# Substitutions in a Nanobody Against Gp323

The target is Gp323, shown here as a sequence that may be one domain of the protein: MKQIDECLDRFFSGMPPLKHKWQARWHKDYSHIMILFHYQHVVLVYDTNEKKIQYEWWEVPTDKRGLDAAKEYLKRNNL

The starting design is a nanobody, numbered sequentially along the chain: EVQLVESGGGVVQPGGSLRLSCVASRIIVGSTVMAWYRQTPGNQRDWLATIFISGRTSYADSVKGRFTVSRDNAKNTVYLQMNSLRPEDTALYYCRDVLNQYWGQGTLVTVSS

Computed backbone of the complex, before any changes:
Amino acid sequence: MKQIDECLDRFFSGMPPLKHKWQARWHKDYSHIMILFHYQHVVLVYDTNEKKIQYEWWEVPTDKRGLDAAKEYLKRNNL
Amino acid sequence: EVQLVESGGGVVQPGGSLRLSCVASRIIVGSTVMAWYRQTPGNQRDWLATIFISGRTSYADSVKGRFTVSRDNAKNTVYLQMNSLRPEDTALYYCRDVLNQYWGQGTLVTVSS
């Protein structure tokens, strides 16, 4: 998904997120935890140090496509 | 403690070149995402370039074609090659470990005629 690739490229390069439906942010309390949002929903919580998914969620196909694209991005970039 | 130490800054004429180095300790540069930023007084740090774990690179539009980020895993060092320098490139340049959110101390680049 181009939207996920752009979202995560901005996030991992350290740029502020664009005002889009997909956003990635660092957890406010844990500096190595990424949180991926679709609208207001948390879809993925990821530990960038241990390279482990802490939480994942989807309800509709668009959530699942974004979640899967994010997992693929992380694997492809060895994150 | 993780340390990121930038060097290679200095004074150059417009059109000149510099290569910045970022030597890391207590982290492995090839196992994290490393980036370069710059900052002028009174402004936020601006993102310039990123090198991902895979070696893929990404650049801000303002430096694309003039700056190149690279890495030497054997020396645990990340480089920023800066060509065709302009007065507006004058800034304090920082390297950053993006995944662990560590910053270096910065190295000053001054481009003046």
């Amino acid at each position: 998904m181009k939207q996920i690739d752009e979202c995560l490229d901005r996030f991992f390069s350290g740029m502020p997120p664009l005002k889009h439906k997909w956003q990635a942010r660092w957890h406010k309390d844990y500096s190595h935890i990424m949180i991926l949002f679709h609208y207001q929903h948390v879809v993925l919580v990821y530990d960038t140090n241990e390279k482990k998914i802490q939480y994942e969620w989807w309800e509709v196909p668009t959530d699942k496509r974004g979640l899967d694209a994010a997992k693929e991005y992380l694997k492809r970039n060895n994150l | 403690e993780v340390q990121l130490v930038e060097s290679g800054g200095g004074v150059v004429q417009p059109g000149g070149s510099l290569r910045l180095s970022c030597v890391a300790s207590r982290i492995i540069v090839g196992s994290t995402v490393m980036a370069w930023y710059r900052q002028t007084p009174g402004n936020q740090r601006d993102w310039l370039a990123t090198i991902f774990i895979s070696g893929r690179t990404s650049y801000a539009d303002s430096v694309k074609g003039r700056f190149t980020v690279s890495r030497d895993n054997a020396k645990n060092t990340v480089y920023l090659q800066m060509n065709s320098l302009r007065p507006e490139d004058t800034a304090l340049y920082y390297c950053r470990d993006v995944l662990n959110q560590y910053w270096g101390q910065g190295t000053l680049v001054t481009v003046s005629s």

Structures and binding effects alike are computed here; none of them has been measured.

## T50K and L99G

The starting design serves as the first working design, the one each new candidate has to beat. This candidate changes two binder residues. T50, in CDR2, packs against the target's S13, and T50K makes it long and positively charged. L99, in CDR3, packs against the target's F12, T48 and L79, and L99G removes its side chain altogether.

The interaction between the target and the T50K, L99G candidate is predicted to suffer, so the working design stays as it is. The model gives no reliable placement for either new residue. Glycine has no side chain to replace leucine's apolar contacts, which probably contributes, but the two effects can't be separated here.

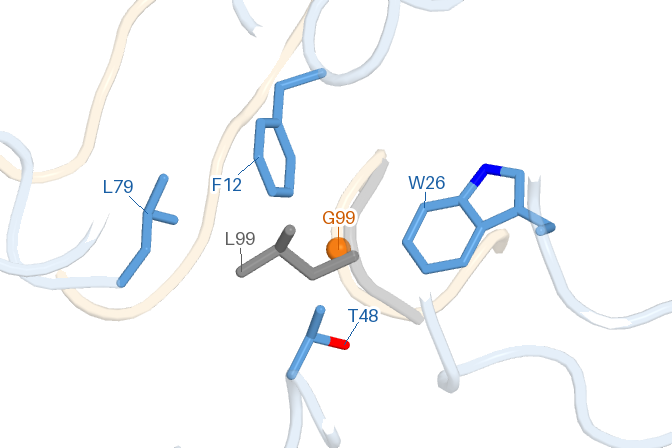
Close-up of L99G laid onto the earlier design's pose, with the old side chain in gray, the new one in orange and the target's F12, W26, T48 and L79 in blue. In every panel, a dashed line is a polar contact in that particular model; the discussion ignores those that don't recur across predictions.

## L99N

This candidate changes L99 by itself. In the working design, this CDR3 leucine still rests on the target's F12, T48 and L79. Asparagine is somewhat similar in size but polar.

L99N is worth a look, because it is predicted to impair binding to the target. The working design is kept. No dependable position emerges for N99, so its contacts can't be described. The likely reason is polarity: an amide is a poor replacement for an apolar side chain beside F12 and L79.

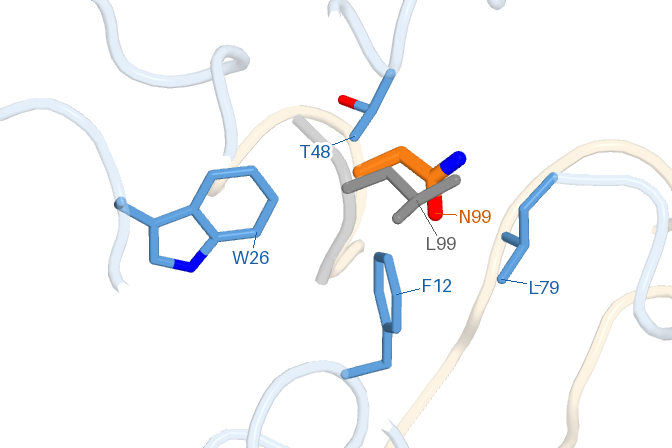
Close-up of L99N laid onto the earlier design's pose, with the target's F12, W26, T48 and L79.

## F52H and L99T

Two apolar binder residues change together. F52, in CDR2, packs on the target's F12, and F52H swaps its ring for a smaller, more polar one. L99 packs on F12, T48 and L79, and L99T makes it shorter and gives it a hydroxyl.

Taken as a pair, these substitutions may well bind the target less tightly than the working design, according to the prediction, and neither is carried forward. The model settles on no trustworthy arrangement for H52 or T99. Both changes reduce apolar surface near F12, a plausible cause, though the pair doesn't show which one matters more.

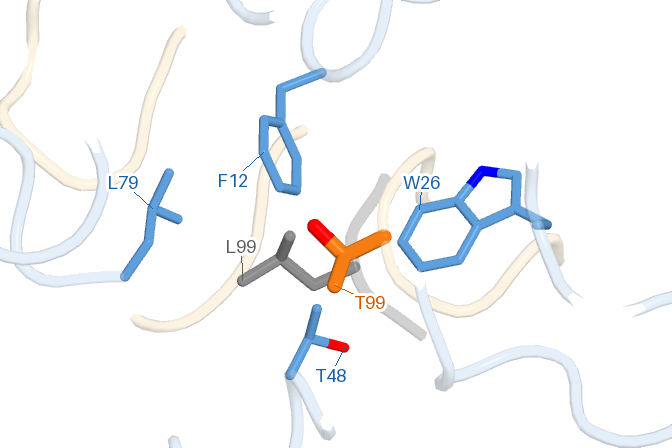
Close-up of L99T, with the target's F12, W26, T48 and L79.

## R56H

R56 sits in CDR2, where it forms a salt bridge with the target's D9 and hydrogen bonds to the target's Y73 and N77. R56H puts a shorter side chain there, one that is mostly uncharged at neutral pH.

Following R56H, this binder is predicted to bind the target more weakly, and R56 remains in the working design. H56 has no confidently modelled contacts. The loss of a full positive charge opposite D9 is the likeliest explanation.

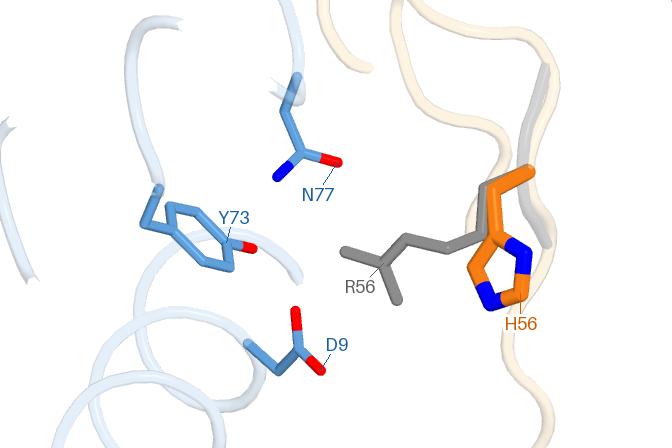
Close-up of R56H laid onto the earlier design's pose, with the target's D9, Y73 and N77.

## V98K

V98, in CDR3, packs on the target's F12. V98K replaces this compact apolar residue with a long, positively charged one.

Introducing K98 into the binder is predicted to decrease its affinity for the target, so the working design keeps V98. Where the lysine would settle is unclear from the model. A charged side chain is probably a poor substitute for valine against the aromatic F12.

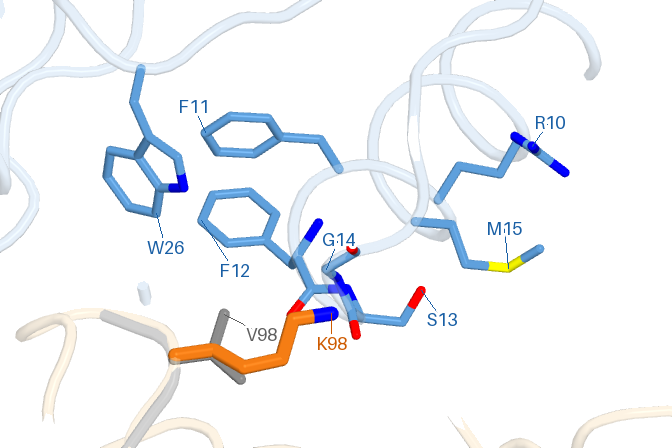
Close-up of V98K laid onto the earlier design's pose, with the target's R10, F11, F12, S13, G14, M15 and W26.

## A35Q, N100H and Q101M

This candidate carries three substitutions. A35, in CDR1, only grazes the target's S13, and N100, in CDR3, only grazes the target's N49. Q101, also in CDR3, does more: it packs on the target's W26 and S31, and its side chain hydrogen bonds to the backbone of S31. A35Q enlarges the first, N100H brings in a ring, and Q101M exchanges an amide for an apolar chain.

The interaction between the target and this triple candidate is predicted to suffer, and all three changes are dropped. None of the new side chains has a dependable modelled position. Methionine can't supply the hydrogen bond that Q101 makes to S31, which may be part of the cause, but the other two changes could also contribute.

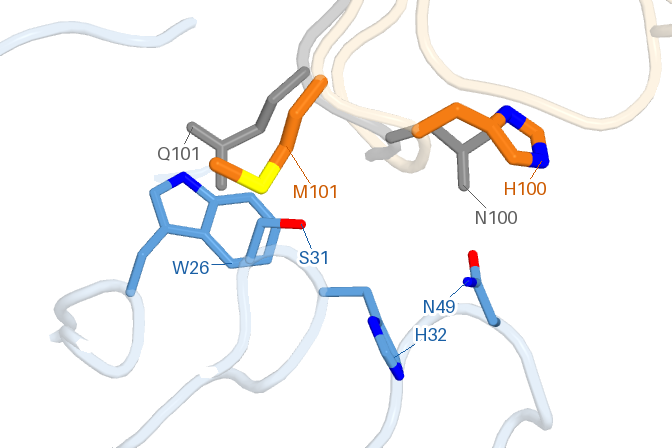
Close-up of Q101M and N100H laid onto the earlier design's pose, with the target's W26, S31, H32 and N49.

## F52I

F52 changes alone this time. It packs on the target's F12 from CDR2, and F52I keeps the position apolar while removing the aromatic ring.

F52I is worth a look, because it is predicted to impair binding to the target. The working design holds on to F52. The contacts of I52 remain unresolved. Since isoleucine is also apolar, the smaller size and the missing ring are the likelier reasons.

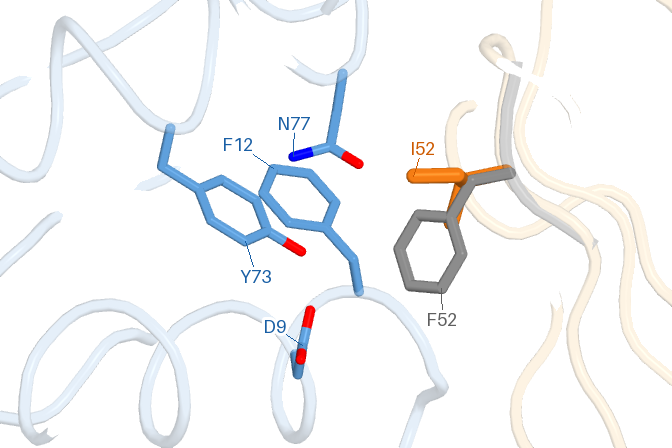
Close-up of F52I laid onto the earlier design's pose, with the target's D9, F12, Y73 and N77.

## T50I, R96Y and V98T

Three binder residues change at once. T50 packs on the target's S13; T50I makes it larger and wholly apolar. R96, in CDR3, lies at the margin of the target's G14 and W26; R96Y trades its charge for an aromatic ring. V98 packs on the target's F12; V98T keeps a similar size but adds a hydroxyl.

Taken together, these three may well bind the target less tightly than the working design, by the model's estimate, and they go no further. The new side chains can't be placed with any assurance. With so many changes at once, the result can't be assigned to any one of them.

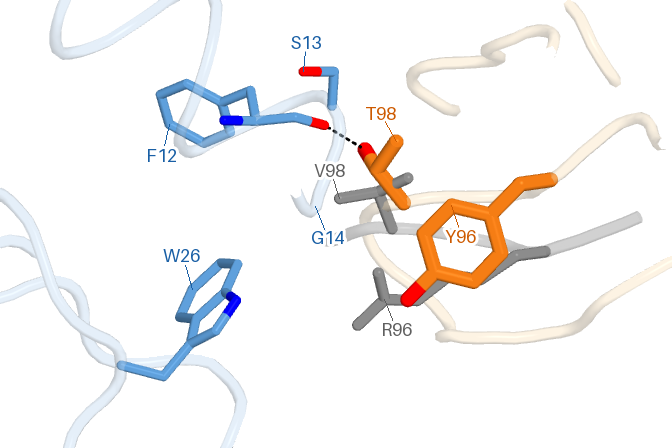
Close-up of V98T and R96Y, with the target's F12, S13, G14 and W26.

## Q101R

Q101 packs on the target's W26 and S31 and hydrogen bonds to the backbone of S31. Q101R replaces the neutral amide with a longer, positively charged side chain that can still form hydrogen bonds.

Following Q101R, this binder is predicted to bind the target more strongly, and it becomes the working design. R101 keeps both the packing and the hydrogen bond. Elsewhere, T50 gains a hydrogen bond to S13 but no longer packs on it, V98 now packs on S13, and S54 packs on N77. W47 gives up its hydrogen bond to the S13 backbone, and L99 its packing on L79. With gains and losses mixed, the contacts don't clearly explain the improvement.

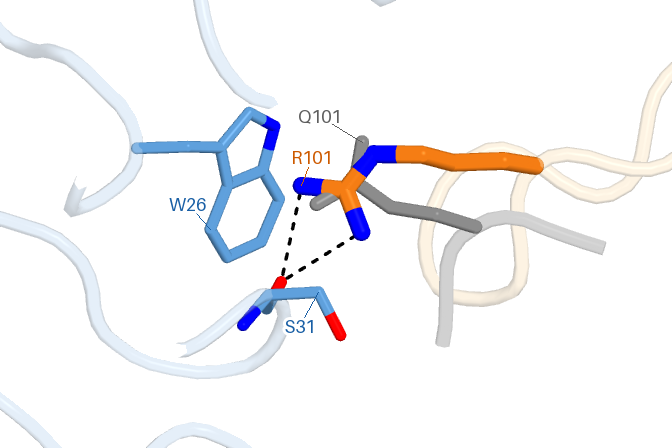
Close-up of Q101R, with the target's W26 and S31.

## V33L, T50Q and V98H

Three substitutions enter the new working design. V33, in CDR1, lies loosely against the target's F12 and L79, and V33L lengthens it. T50 hydrogen bonds to the target's S13, and T50Q offers a longer polar chain. V98 packs on S13, and V98H brings in a polar ring.

Introducing all three into the binder is predicted to decrease its affinity for the target by a large margin, and the working design is unchanged. No firm contacts can be given for L33, Q50 or H98. All three side chains are bigger than those they replace, so crowding is possible, but the share of each is unknown.

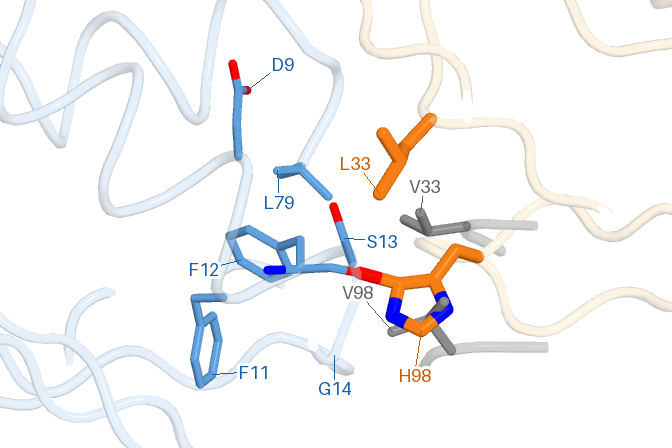
Close-up of V98H and V33L, with the target's D9, F11, F12, S13, G14 and L79.

## V33N

V33 changes alone, from its loose position beside the target's F12 and L79. V33N gives this CDR1 position a polar amide.

The interaction between the target and the V33N candidate is predicted to benefit, and N33 joins the working design. Its side chain hydrogen bonds to the backbone of F12, something valine can't do, and this is a reasonable explanation for the gain. Around it, W47 and T50 now hydrogen bond to the backbone of S13, while Y37 loses its hydrogen bond there and I53 its packing on N78.

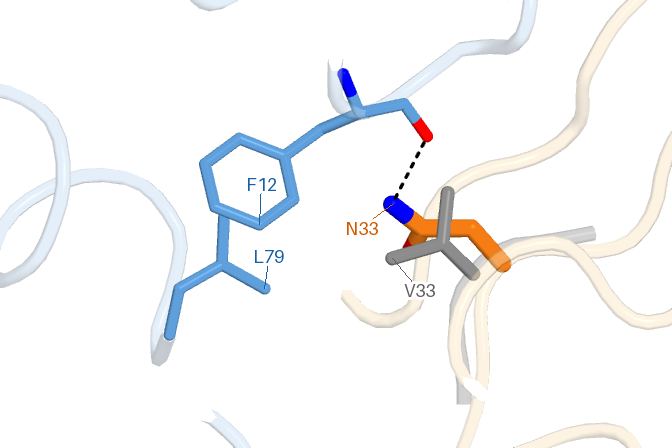
Close-up of V33N, with the target's F12 and L79.

## S54T, S58Y and R101Q

Two CDR2 residues and one in CDR3 change together. S54 sits at the edge of the target's N77, and S54T adds a methyl group. S58 has no lasting contact with the target, and S58Y gives it a large aromatic side chain. R101 packs on the target's W26 and S31, and R101Q restores the original glutamine.

This trio is worth a look, because it is predicted to improve binding to the target greatly. All three become part of the working design. T54 packs on N77 and N78, Y58 both packs on and hydrogen bonds to D9, and Q101 keeps its packing while hydrogen bonding to the S31 backbone. The larger side chains at 54 and 58 probably help by reaching more of the target, but nothing here separates the three contributions.

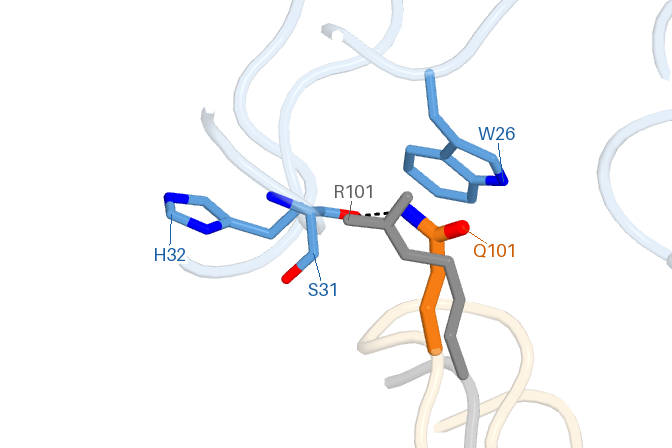
Close-up of R101Q, with the target's W26, S31 and H32.

## R96Q

R96 stays at the margin of the target's G14 and W26. R96Q removes its positive charge and shortens it.

Taken alone, the R96Q candidate may well bind the target as tightly as the working design, the prediction suggests. Without a gain, it isn't adopted, and R96 stays. Q96 has no lasting contact with the target. Since the arginine touched so little to begin with, its replacement probably costs little.

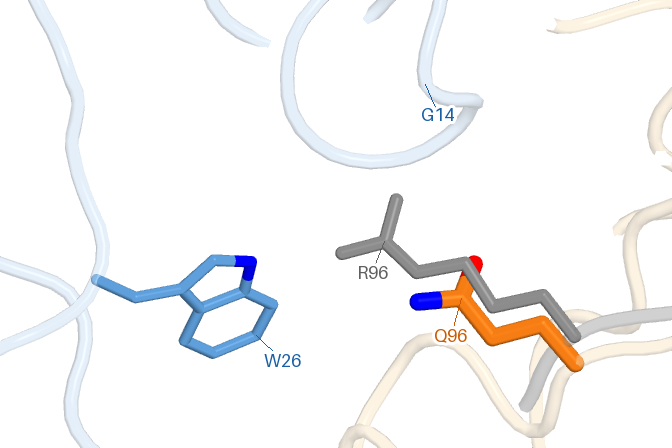
Close-up of R96Q, with the target's G14 and W26.

## T50I

In the working design, T50 packs on the target's S13 and hydrogen bonds to its backbone. T50I, now without companions, substitutes a slightly larger side chain that has no hydroxyl.

Following T50I, this binder is predicted to bind the target much more weakly, and T50 is retained. The model can't position I50 convincingly. Isoleucine's side chain has no polar group with which to replace the hydrogen bond to S13, a likely reason for the drop.

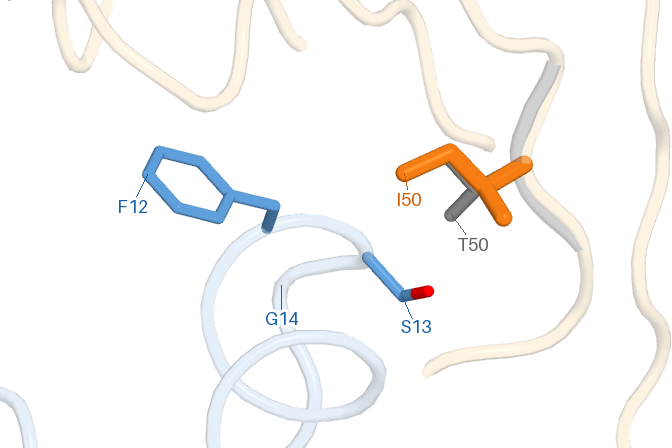
Close-up of T50I laid onto the earlier design's pose, with the target's F12, S13 and G14.

## T50L

The same threonine, with the same two contacts to the target's S13, now becomes leucine, which is also apolar and larger.

Introducing L50 into the binder is predicted to decrease its affinity for the target by a large margin. The working design again keeps T50. L50's own contacts are left undetermined. As with isoleucine, the missing hydrogen-bonding group is a probable cause, and the added bulk may matter too.

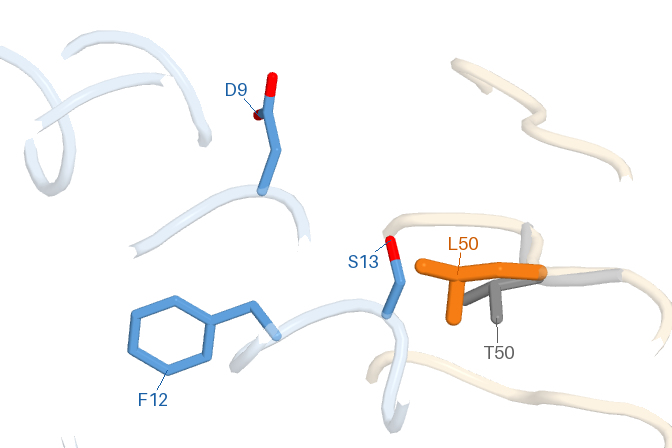
Close-up of T50L laid onto the earlier design's pose, with the target's D9, F12 and S13.

## Y58R and N100S

Y58 packs on and hydrogen bonds to the target's D9, and Y58R replaces its ring with a long, positively charged chain. N100 skims the target's S31, H32 and N49, and N100S shortens it.

The interaction between the target and the Y58R, N100S candidate is predicted to benefit, and both substitutions are carried forward. R58 forms salt bridges with E6 and D9 and packs on M15, although it also lies near the like-charged R10. S100 has no lasting contact. F52 shifts from F12 and N77 towards D9, and W47 loses its packing on S13. The paired acids probably favor arginine, but N100S was never tested separately.

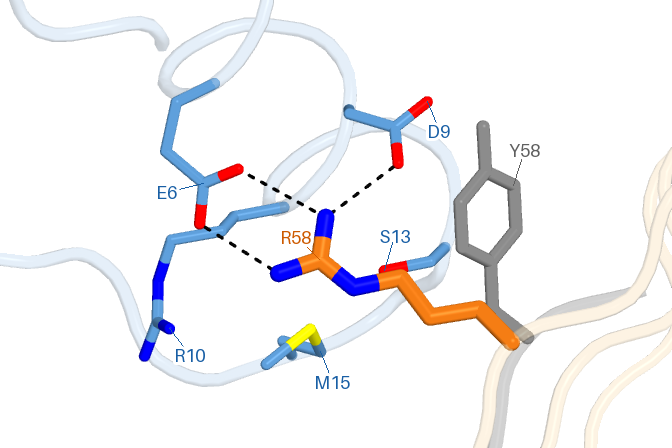
Close-up of Y58R, with the target's E6, D9, R10, S13 and M15.

## The final design

The last candidate is the best overall, predicted to bind far more strongly than the starting design. It differs from the start by V33N, S54T, S58R and N100S; position 101 is back to glutamine. Its sequence is: EVQLVESGGGVVQPGGSLRLSCVASRIIVGSTNMAWYRQTPGNQRDWLATIFITGRTRYADSVKGRFTVSRDNAKNTVYLQMNSLRPEDTALYYCRDVLSQYWGQGTLVTVSS

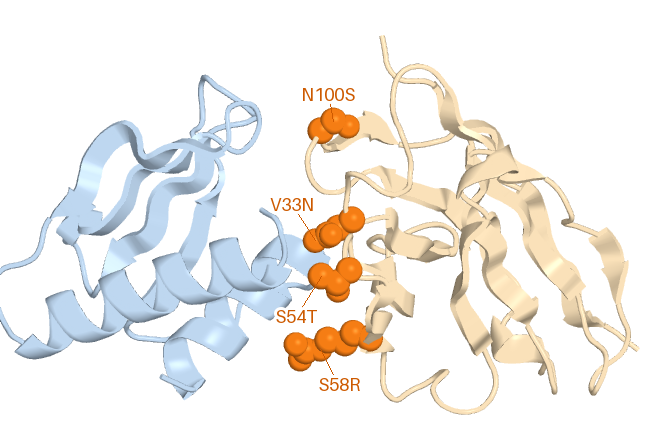
The whole final complex, with the target in pale blue, the binder in pale orange and the side chains that differ from the start as orange spheres.

## What Gp323 wants from a binder

The predictions favor a binder that combines apolar contacts with well-placed polar ones. Around the target's F12, they favor apolar side chains at 98 and 99. Lysine at 98 and asparagine at 99 each look unfavorable alone, and the other replacements tried there fail in company. At 52, phenylalanine is preferred to isoleucine, even though in the final model it packs on D9 and S13 instead of F12.

Near the target's S13, the predictions favor a small side chain with a hydroxyl: threonine at 50. Isoleucine and leucine are each strongly disfavored alone, while lysine and glutamine were tried only alongside other changes. Asparagine at 33 is favored for its hydrogen bond to the F12 backbone.

The target's acidic patch calls for positive charge. R56 pairs with D9, and histidine is a poor replacement. R58 reaches both E6 and D9, though its benefit is entangled with N100S and R10 is close by.

At 101, a side chain that can hydrogen bond to the S31 backbone seems to suit the site. Glutamine and arginine both manage it, and the relative merit of the two is unsettled, because the return to glutamine came with other changes. Threonine at 54 carries the same doubt. Position 96 appears tolerant of glutamine, while W47 and Y37, which contact S13 and G14 in the final model, were never varied.

The things to avoid, on these predictions, are polar or charged groups against F12, apolar replacements for T50, and the loss of positive charge opposite D9.